The target was the hydrogenase maturation nickel metallochaperone HypA from Actinomycetes.

Target sequence: MTTPLDGNVLAGALANLLVPDPTNLQARCTNCGQVAPIAEAVVYPDAPGLVARCRTCDHVLAAIVDDKDKTYLSLSGLSAIALPK

Starting minibinder sequence: SPYSRKLRKRLIKAYKKLLKKLKKDDPELAQELKDFVKRVKNESKRLENGITFFKVRLQGVAMESKFGKEFLNMAKIAGKLTADEFEKFLNAVN

The two are predicted to dock like this:
Amino acid sequence: MTTPLDGNVLAGALANLLVPDPTNLQARCTNCGQVAPIAEAVVYPDAPGLVARCRTCDHVLAAIVDDKDKTYLSLSGLSAIALPK
Amino acid sequence: SPYSRKLRKRLIKAYKKLLKKLKKDDPELAQELKDFVKRVKNESKRLENGITFFKVRLQGVAMESKFGKEFLNMAKIAGKLTADEFEKFLNAVN
Repeated sequence: MTTPLDGNVLAGALANLLVPDPTNLQARCTNCGQVAPIAEAVVYPDAPGLVARCRTCDHVLAAIVDDKDKTYLSLSGLSAIALPK
Repeated sequence: SPYSRKLRKRLIKAYKKLLKKLKKDDPELAQELKDFVKRVKNESKRLENGITFFKVRLQGVAMESKFGKEFLNMAKIAGKLTADEFEKFLNAVN
């Protein structure tokens, strides 16, 4: 009988994304399984934002799209990110 | 692909229908969507990246719009297009 918790319990773990350089975090490409620092992605700074692709298989890992008053972040191509403790 | 061509035609129709609704209910968003689609057409060097930008923008806007379902439907269709068919979509709506 385990009562589910709400998302507030993730706060501590998700805060570990707020490191000085998050691009040094290791992430896994959902398409080919390559594990590498996010910094090693190939980034295309075309308009209207940034698309990061896997250096090995060219799969889209992430995208940043600027809007007037918001920036949208997609991490849909990363199956895992290793967070520090 | 004949399947991708069918999807392109569906995307054009959905875009025009949504734009008509937005011009009545949220004309600022209607203009922003038009400007964004024009920017994707004019500035994307690689059309596969253009598809990604289009999808992510629509998914993001869907979070705040009462027409969120329509935005998500278009994002879903766009993600299934070939680059060639996406280019034809961009040309048809600009």

All structures and changes in binding described here were computed, and none was tested by measurement.

## Step 1: F53H

F53H, in the binder's third helix, left predicted binding essentially unchanged, and the starting design was retained. The phenylalanine had lain along the target segment from D46 to V51, whereas histidine met target P48, G49 and V65. A smaller, more polar ring thus appeared acceptable on this largely nonpolar surface.

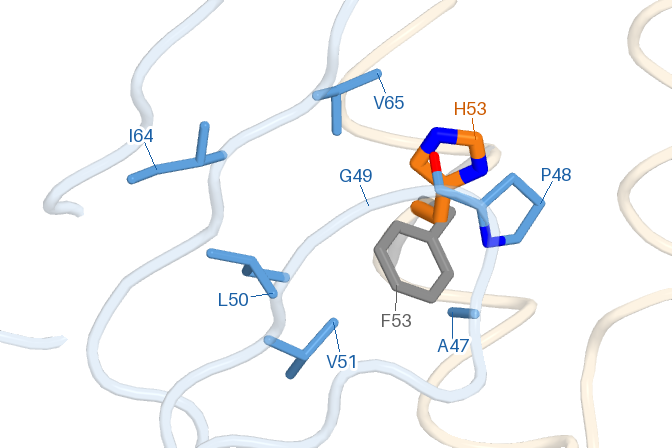
F53H, with the old side chain in gray, the new one in orange and target residues, including P48, G49 and V65, in blue. Only one of the repeated predictions is pictured each time, with dashes for its possible hydrogen bonds; a bond that most other predictions lack is treated as absent in the text.

## Step 2: V56D and G60L

Together, V56D and G60L in helix 3 caused a large predicted loss and were discarded. Binder V56 had rested against target V65 and S74, while G60 only grazed target Y72. The mutant could not be placed reliably on the target. Burying a charge and crowding a tight space were both plausible causes, but could not be separated.

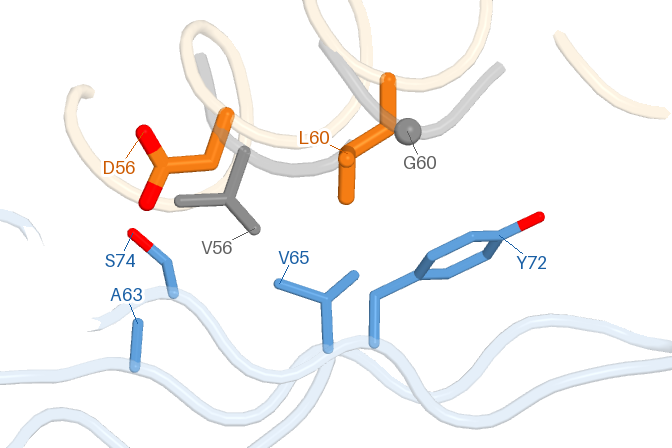
V56D and G60L beside target A63, V65, Y72 and S74.

## Step 3: R46D and F53N

The combination of R46D, in the loop before helix 3, and F53N was neutral in silico and was not kept. Aspartate gave up the arginine's salt bridge to target D58, but also removed a positive charge from beside target R53, so the effects may have offset each other. Asparagine at binder position 53 still reached target A47, P48 and V65.

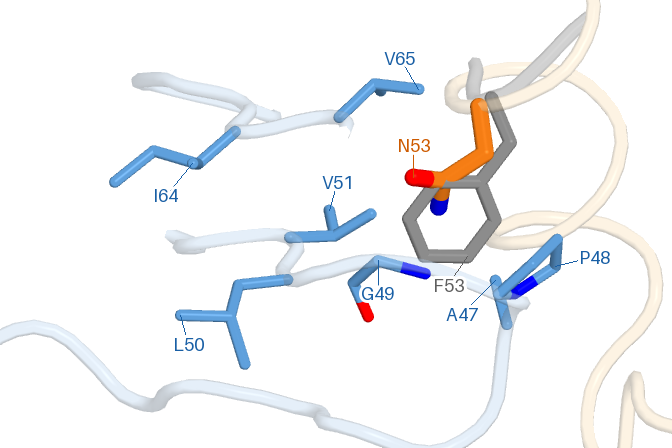
F53N among target A47, P48, V51 and V65.

## Step 4: E32H and R57A

No appreciable predicted change followed from E32H in helix 2 with R57A in helix 3, and neither was retained. Histidine replaced a like-charge approach to target D67 with a hydrogen bond and also touched target K68. Alanine, however, forfeited the arginine's salt bridge to D67 and most of its contact with target V65, possibly cancelling any benefit.

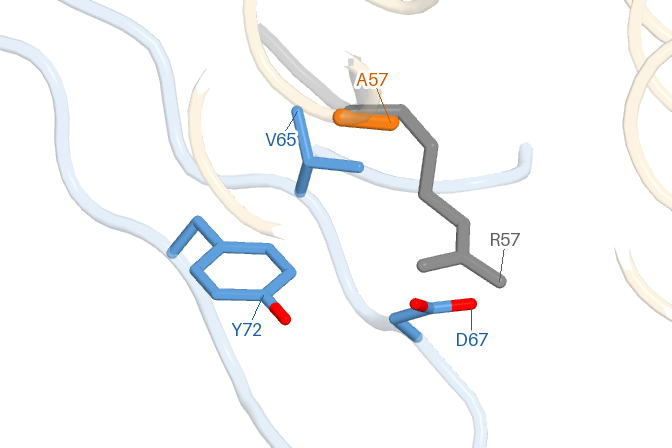
R57A near target V65, D67 and Y72.

## Step 5: R39M and G60I

The variant carrying R39M in helix 2 and G60I in helix 3 underperformed the starting design in silico. Binder R39 had leaned on target P48, but no dependable model of the new contacts emerged. As in step 2, a bulky residue replaced binder G60, which hinted at limited room near target Y72, although neither step tested that position alone.

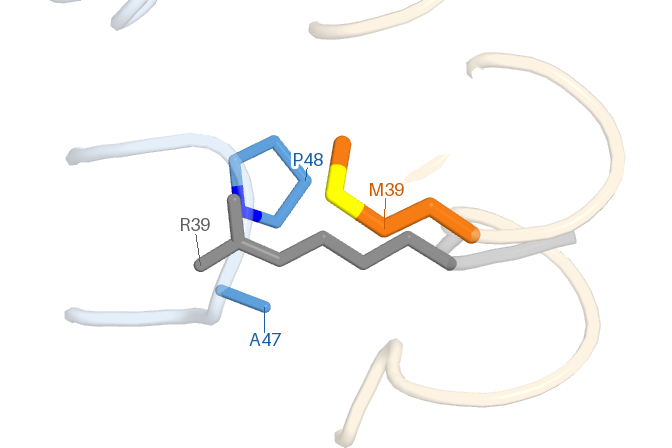
R39M next to target A47 and P48.

## Step 6: K45N

The loop mutation K45N had a negligible predicted effect and was set aside. Asparagine preserved the backbone hydrogen bond and packing with target D46 and added a further hydrogen bond to it, while binder R39 bonded to the backbone of target A47. Such bonds may bring little when they merely replace bonds to water.

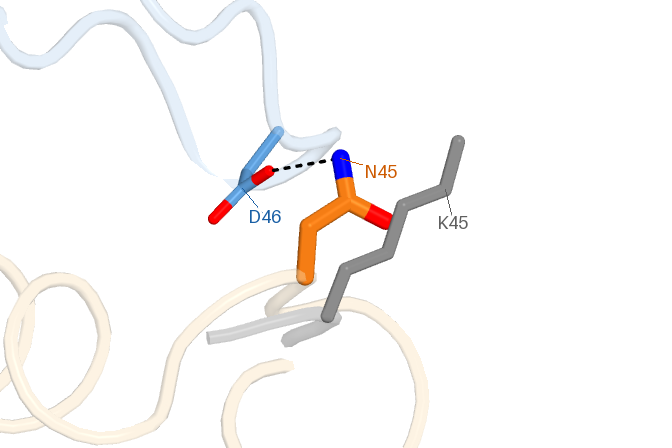
K45N alongside target D46.

## Step 7: R57Y

R57Y produced a predicted gain and gave the best design so far. In helix 3, the arginine had touched target V65 and formed a salt bridge with target D67. Tyrosine lay against D67 without that charge pairing, and binder M63 came into contact with target Y72. Better packing along the helix may have outweighed the lost salt bridge.

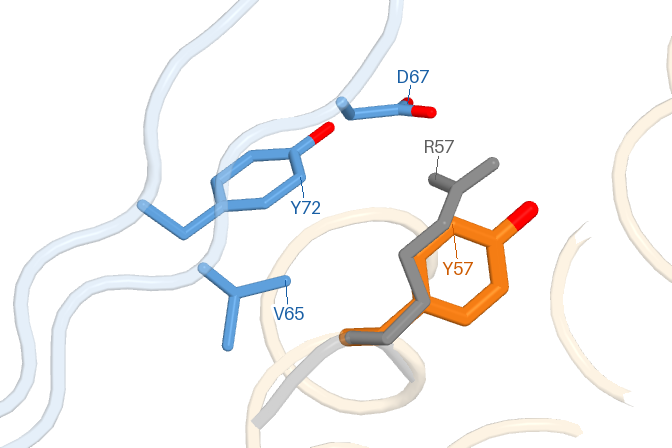
R57Y with target V65, D67 and Y72.

## Step 8: T52S

The predicted effect of T52S, made in helix 3 of the R57Y design, was negative. Threonine had sat against target V51, whereas serine only brushed target V51 and V60. Since the two side chains differ by a methyl group, that small nonpolar contact probably mattered, and a new contact between binder V56 and target Y72 did not compensate.

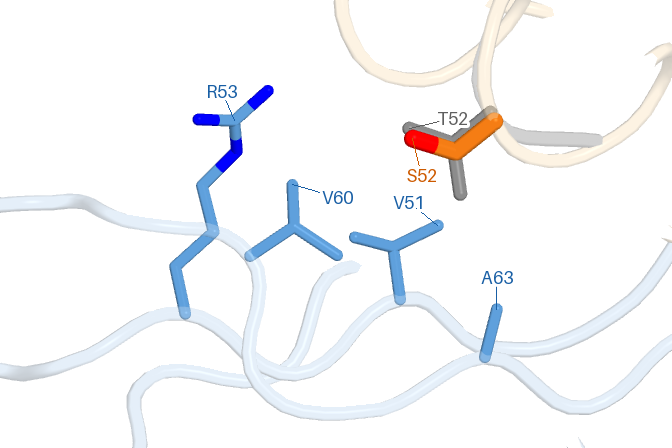
T52S facing target V51, R53, V60 and A63.

## Step 9: R46D and V56S

With R46D and V56S, the binder greatly underperformed the best design so far in silico. Binder R46 had engaged target Y44, R53 and D58, and V56 had covered target V65 and S74. The mutant's binding geometry was uncertain. Because R46D had been tolerated in step 3, suspicion fell on the polar residue at position 56, but the differing backgrounds left this unproven.

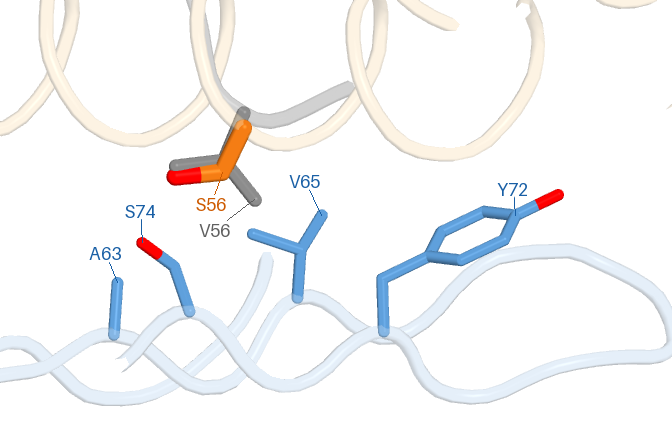
V56S near target A63, V65, Y72 and S74.

## Step 10: N49V and E64D

A predicted loss followed N49V and E64D, both in helix 3, and the pair was dropped. Valine stayed on target V51 but lacked the asparagine's contact with target Y44 and hydrogen bond to target R53. Aspartate kept the salt bridge to target K70, while binder R46 lost its own to target D58. This variant alone could not assign responsibility.

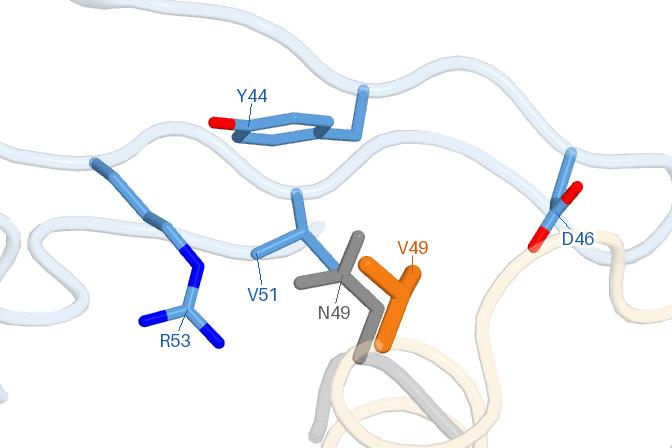
N49V among target Y44, D46, V51 and R53.

## Step 11: N49S

On its own, N49S had a negative predicted effect. Serine scarcely reached target V51 and R53, and the asparagine's hydrogen bond disappeared. Nearby, binder R46 exchanged its hydrogen bond to target Y44 for simple packing and no longer lay against R53. The asparagine therefore seemed to support a small polar network that the shorter side chain could not maintain.

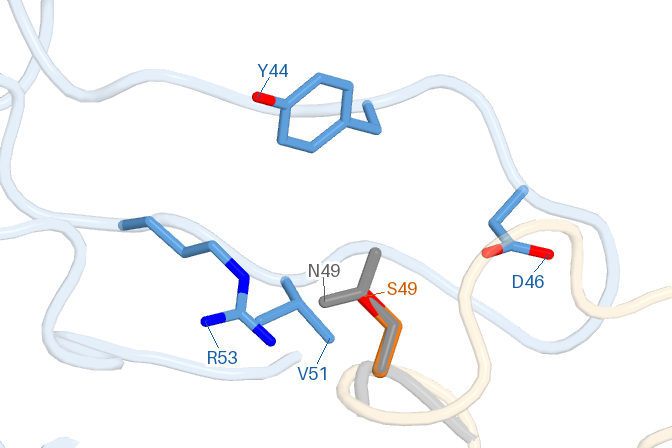
N49S with target Y44, D46, V51 and R53.

## Step 12: E32D and F53L

The double mutation E32D and F53L outperformed the R57Y design in silico and was carried forward. Binder E32 had stood near the like-charged target D67, whereas the shorter aspartate formed a salt bridge with target K68. Leucine covered much the same patch as phenylalanine, touching target A47, P48, G49, V51 and V65, and binder Y57 shifted from D67 onto V65. Better charge pairing, a better nonpolar fit or both could have been responsible.

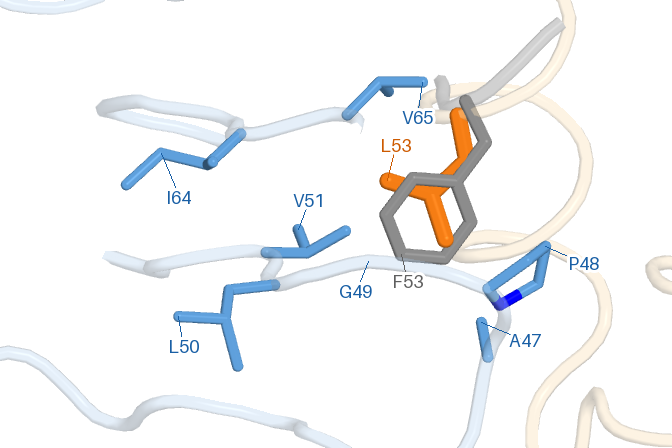
F53L against target A47, P48, G49, V51 and V65.

## Step 13: N49W

N49W brought a large predicted loss relative to the new best design so far. Tryptophan touched target Y44, V51 and R53, but the hydrogen bond to R53 was gone, as was the packing of binder R46 against it. New polar contacts from binder R39 and K45 did not rescue the variant. Bulk was apparently no substitute for a well-placed amide.

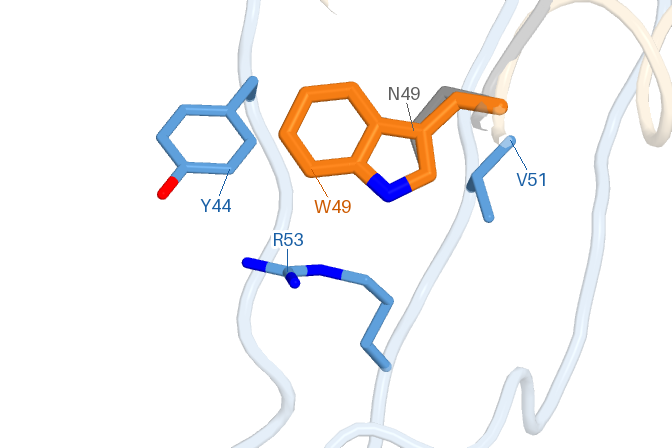
N49W beside target Y44, V51 and R53.

## Step 14: F36A

For F36A in helix 2, the predicted effect was negative. The phenylalanine had spanned target P48 and V65, while alanine made no persistent contact with the target. Binder S44 and R46 gained hydrogen bonds to target D46, but these apparently could not make up for uncovering the nonpolar patch.

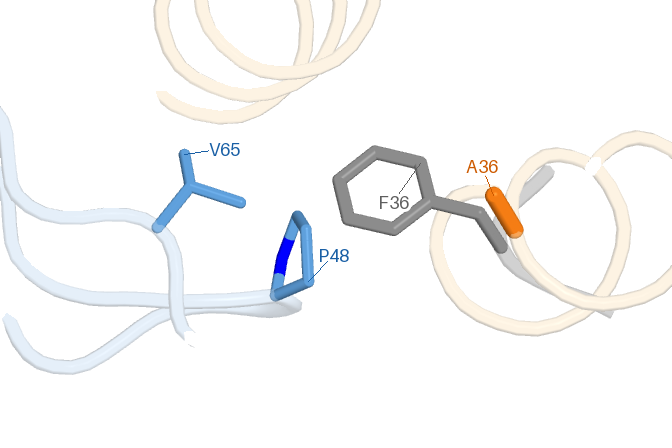
F36A opposite target P48 and V65.

## Step 15: R39W and N49W

Pairing R39W with N49W had a strongly negative predicted effect. The original residues had contacted target P48 and the target's Y44, V51 and R53 cluster, respectively, and the mutant yielded no trustworthy complex. N49W alone had already caused a large loss in step 13, so little could be inferred about tryptophan at binder position 39.

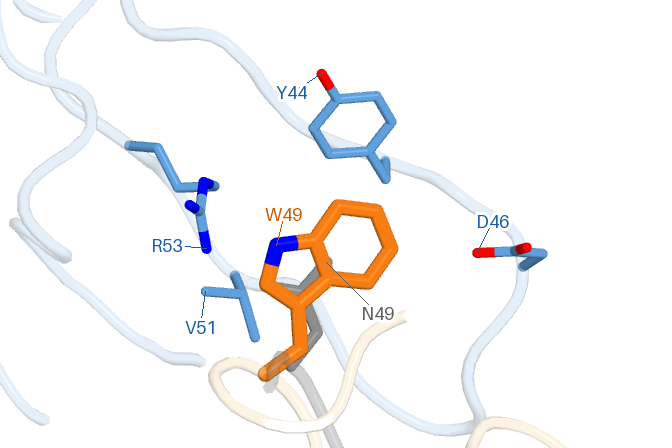
N49W near target Y44, D46, V51 and R53.

## Step 16: E64D

Tested alone, E64D gave a predicted gain and joined the best design so far. Aspartate retained the salt bridge to target K70 without the glutamate's packing against it, and binder M63 lost contact with target Y72. These contacts did not explain the improvement. The result did suggest that N49V had been the harmful partner in step 10.

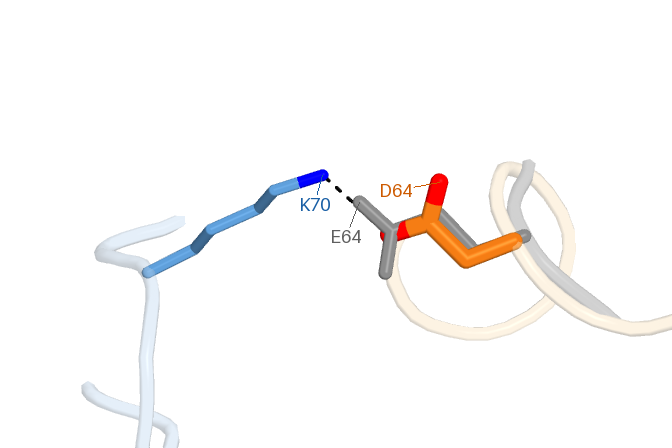
E64D next to target K70.

## Step 17: V40F

The helix 2 variant V40F underperformed in silico. Both valine and phenylalanine touched target P48, so the ring gained no new partner. Meanwhile, binder L53 exchanged contact with target A47 for target D46, and binder K45 ceased to rest on D46. The added bulk may have disturbed the fit around this target loop.

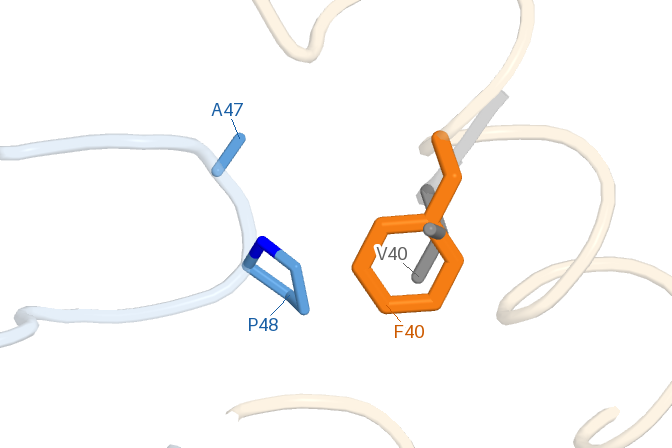
V40F beside target A47 and P48.

## Step 18: L53I

L53I made no clear difference to predicted binding, and leucine was kept. Isoleucine contacted the same target residues, A47, P48, G49, V51 and V65, which suggested that this patch was insensitive to where the side chain branched.

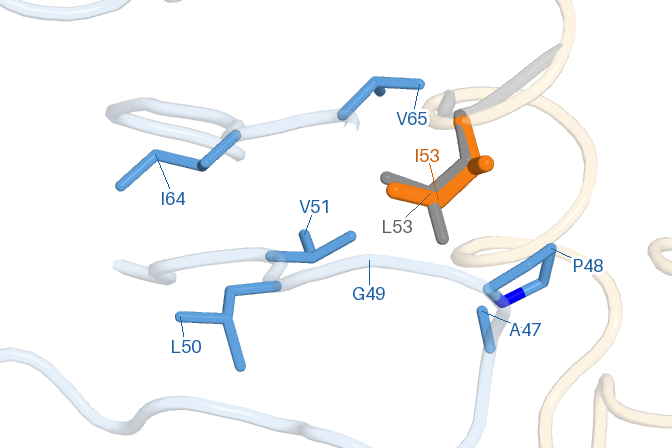
L53I among target A47, P48, G49, V51 and V65.

## Step 19: R39E and S44D

R39E in helix 2 and S44D in the following loop together led to a large predicted loss. Binder R39 had rested on target P48 and S44 had skimmed the same loop, but neither replacement held a lasting contact. Binder V40 and K45 also lost their packing on target P48 and D46, respectively. The added negative charge may have been repelled by D46, although neither mutation was tested alone.

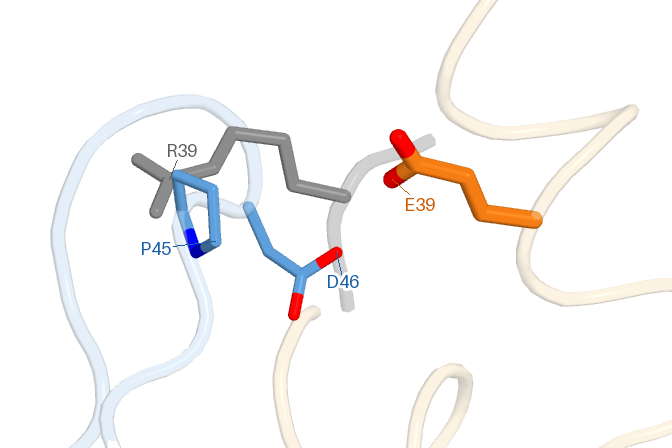
R39E near target P45 and D46, with the old binder superimposed on the new pose.

## The resulting design and the target's preferences

The best design overall came from step 16 and carried E32D, F53L, R57Y and E64D. It far outperformed the starting design in silico, and its interface was modelled with confidence.

Final sequence: SPYSRKLRKRLIKAYKKLLKKLKKDDPELAQDLKDFVKRVKNESKRLENGITLFKVYLQGVAMDSKFGKEFLNMAKIAGKLTADEFEKFLNAVN

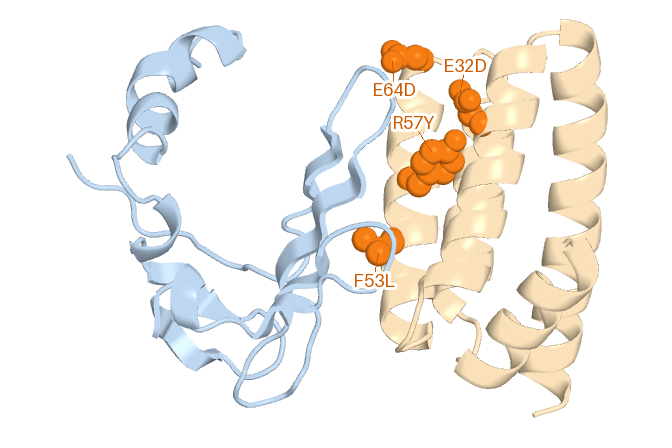
The final complex, with the target in pale blue, the binder in pale orange and side chains that differ from the start as orange spheres.

The predictions favored nonpolar cover over target P48, V51 and V65, supplied by the ring of binder F36, the compact V40, T52 and V56, and L53. Position 53 was permissive, with leucine and isoleucine performing alike, and tyrosine was preferred to arginine at position 57. Around this core, they favored specific polar partners. Binder N49, hydrogen bonded to target R53, fared better than every replacement tried. Aspartate was preferred at position 64, opposite target K70, and aspartate at position 32, opposite target K68, was part of a favorable pair.

The predictions disfavored trimming binder F36 or T52, enlarging V40 and replacing N49. On the weaker evidence of paired mutations, they also argued against polar residues at position 56, bulky residues at position 60, and acidic residues at positions 39 and 44, which faced the target's loop from D46 to P48.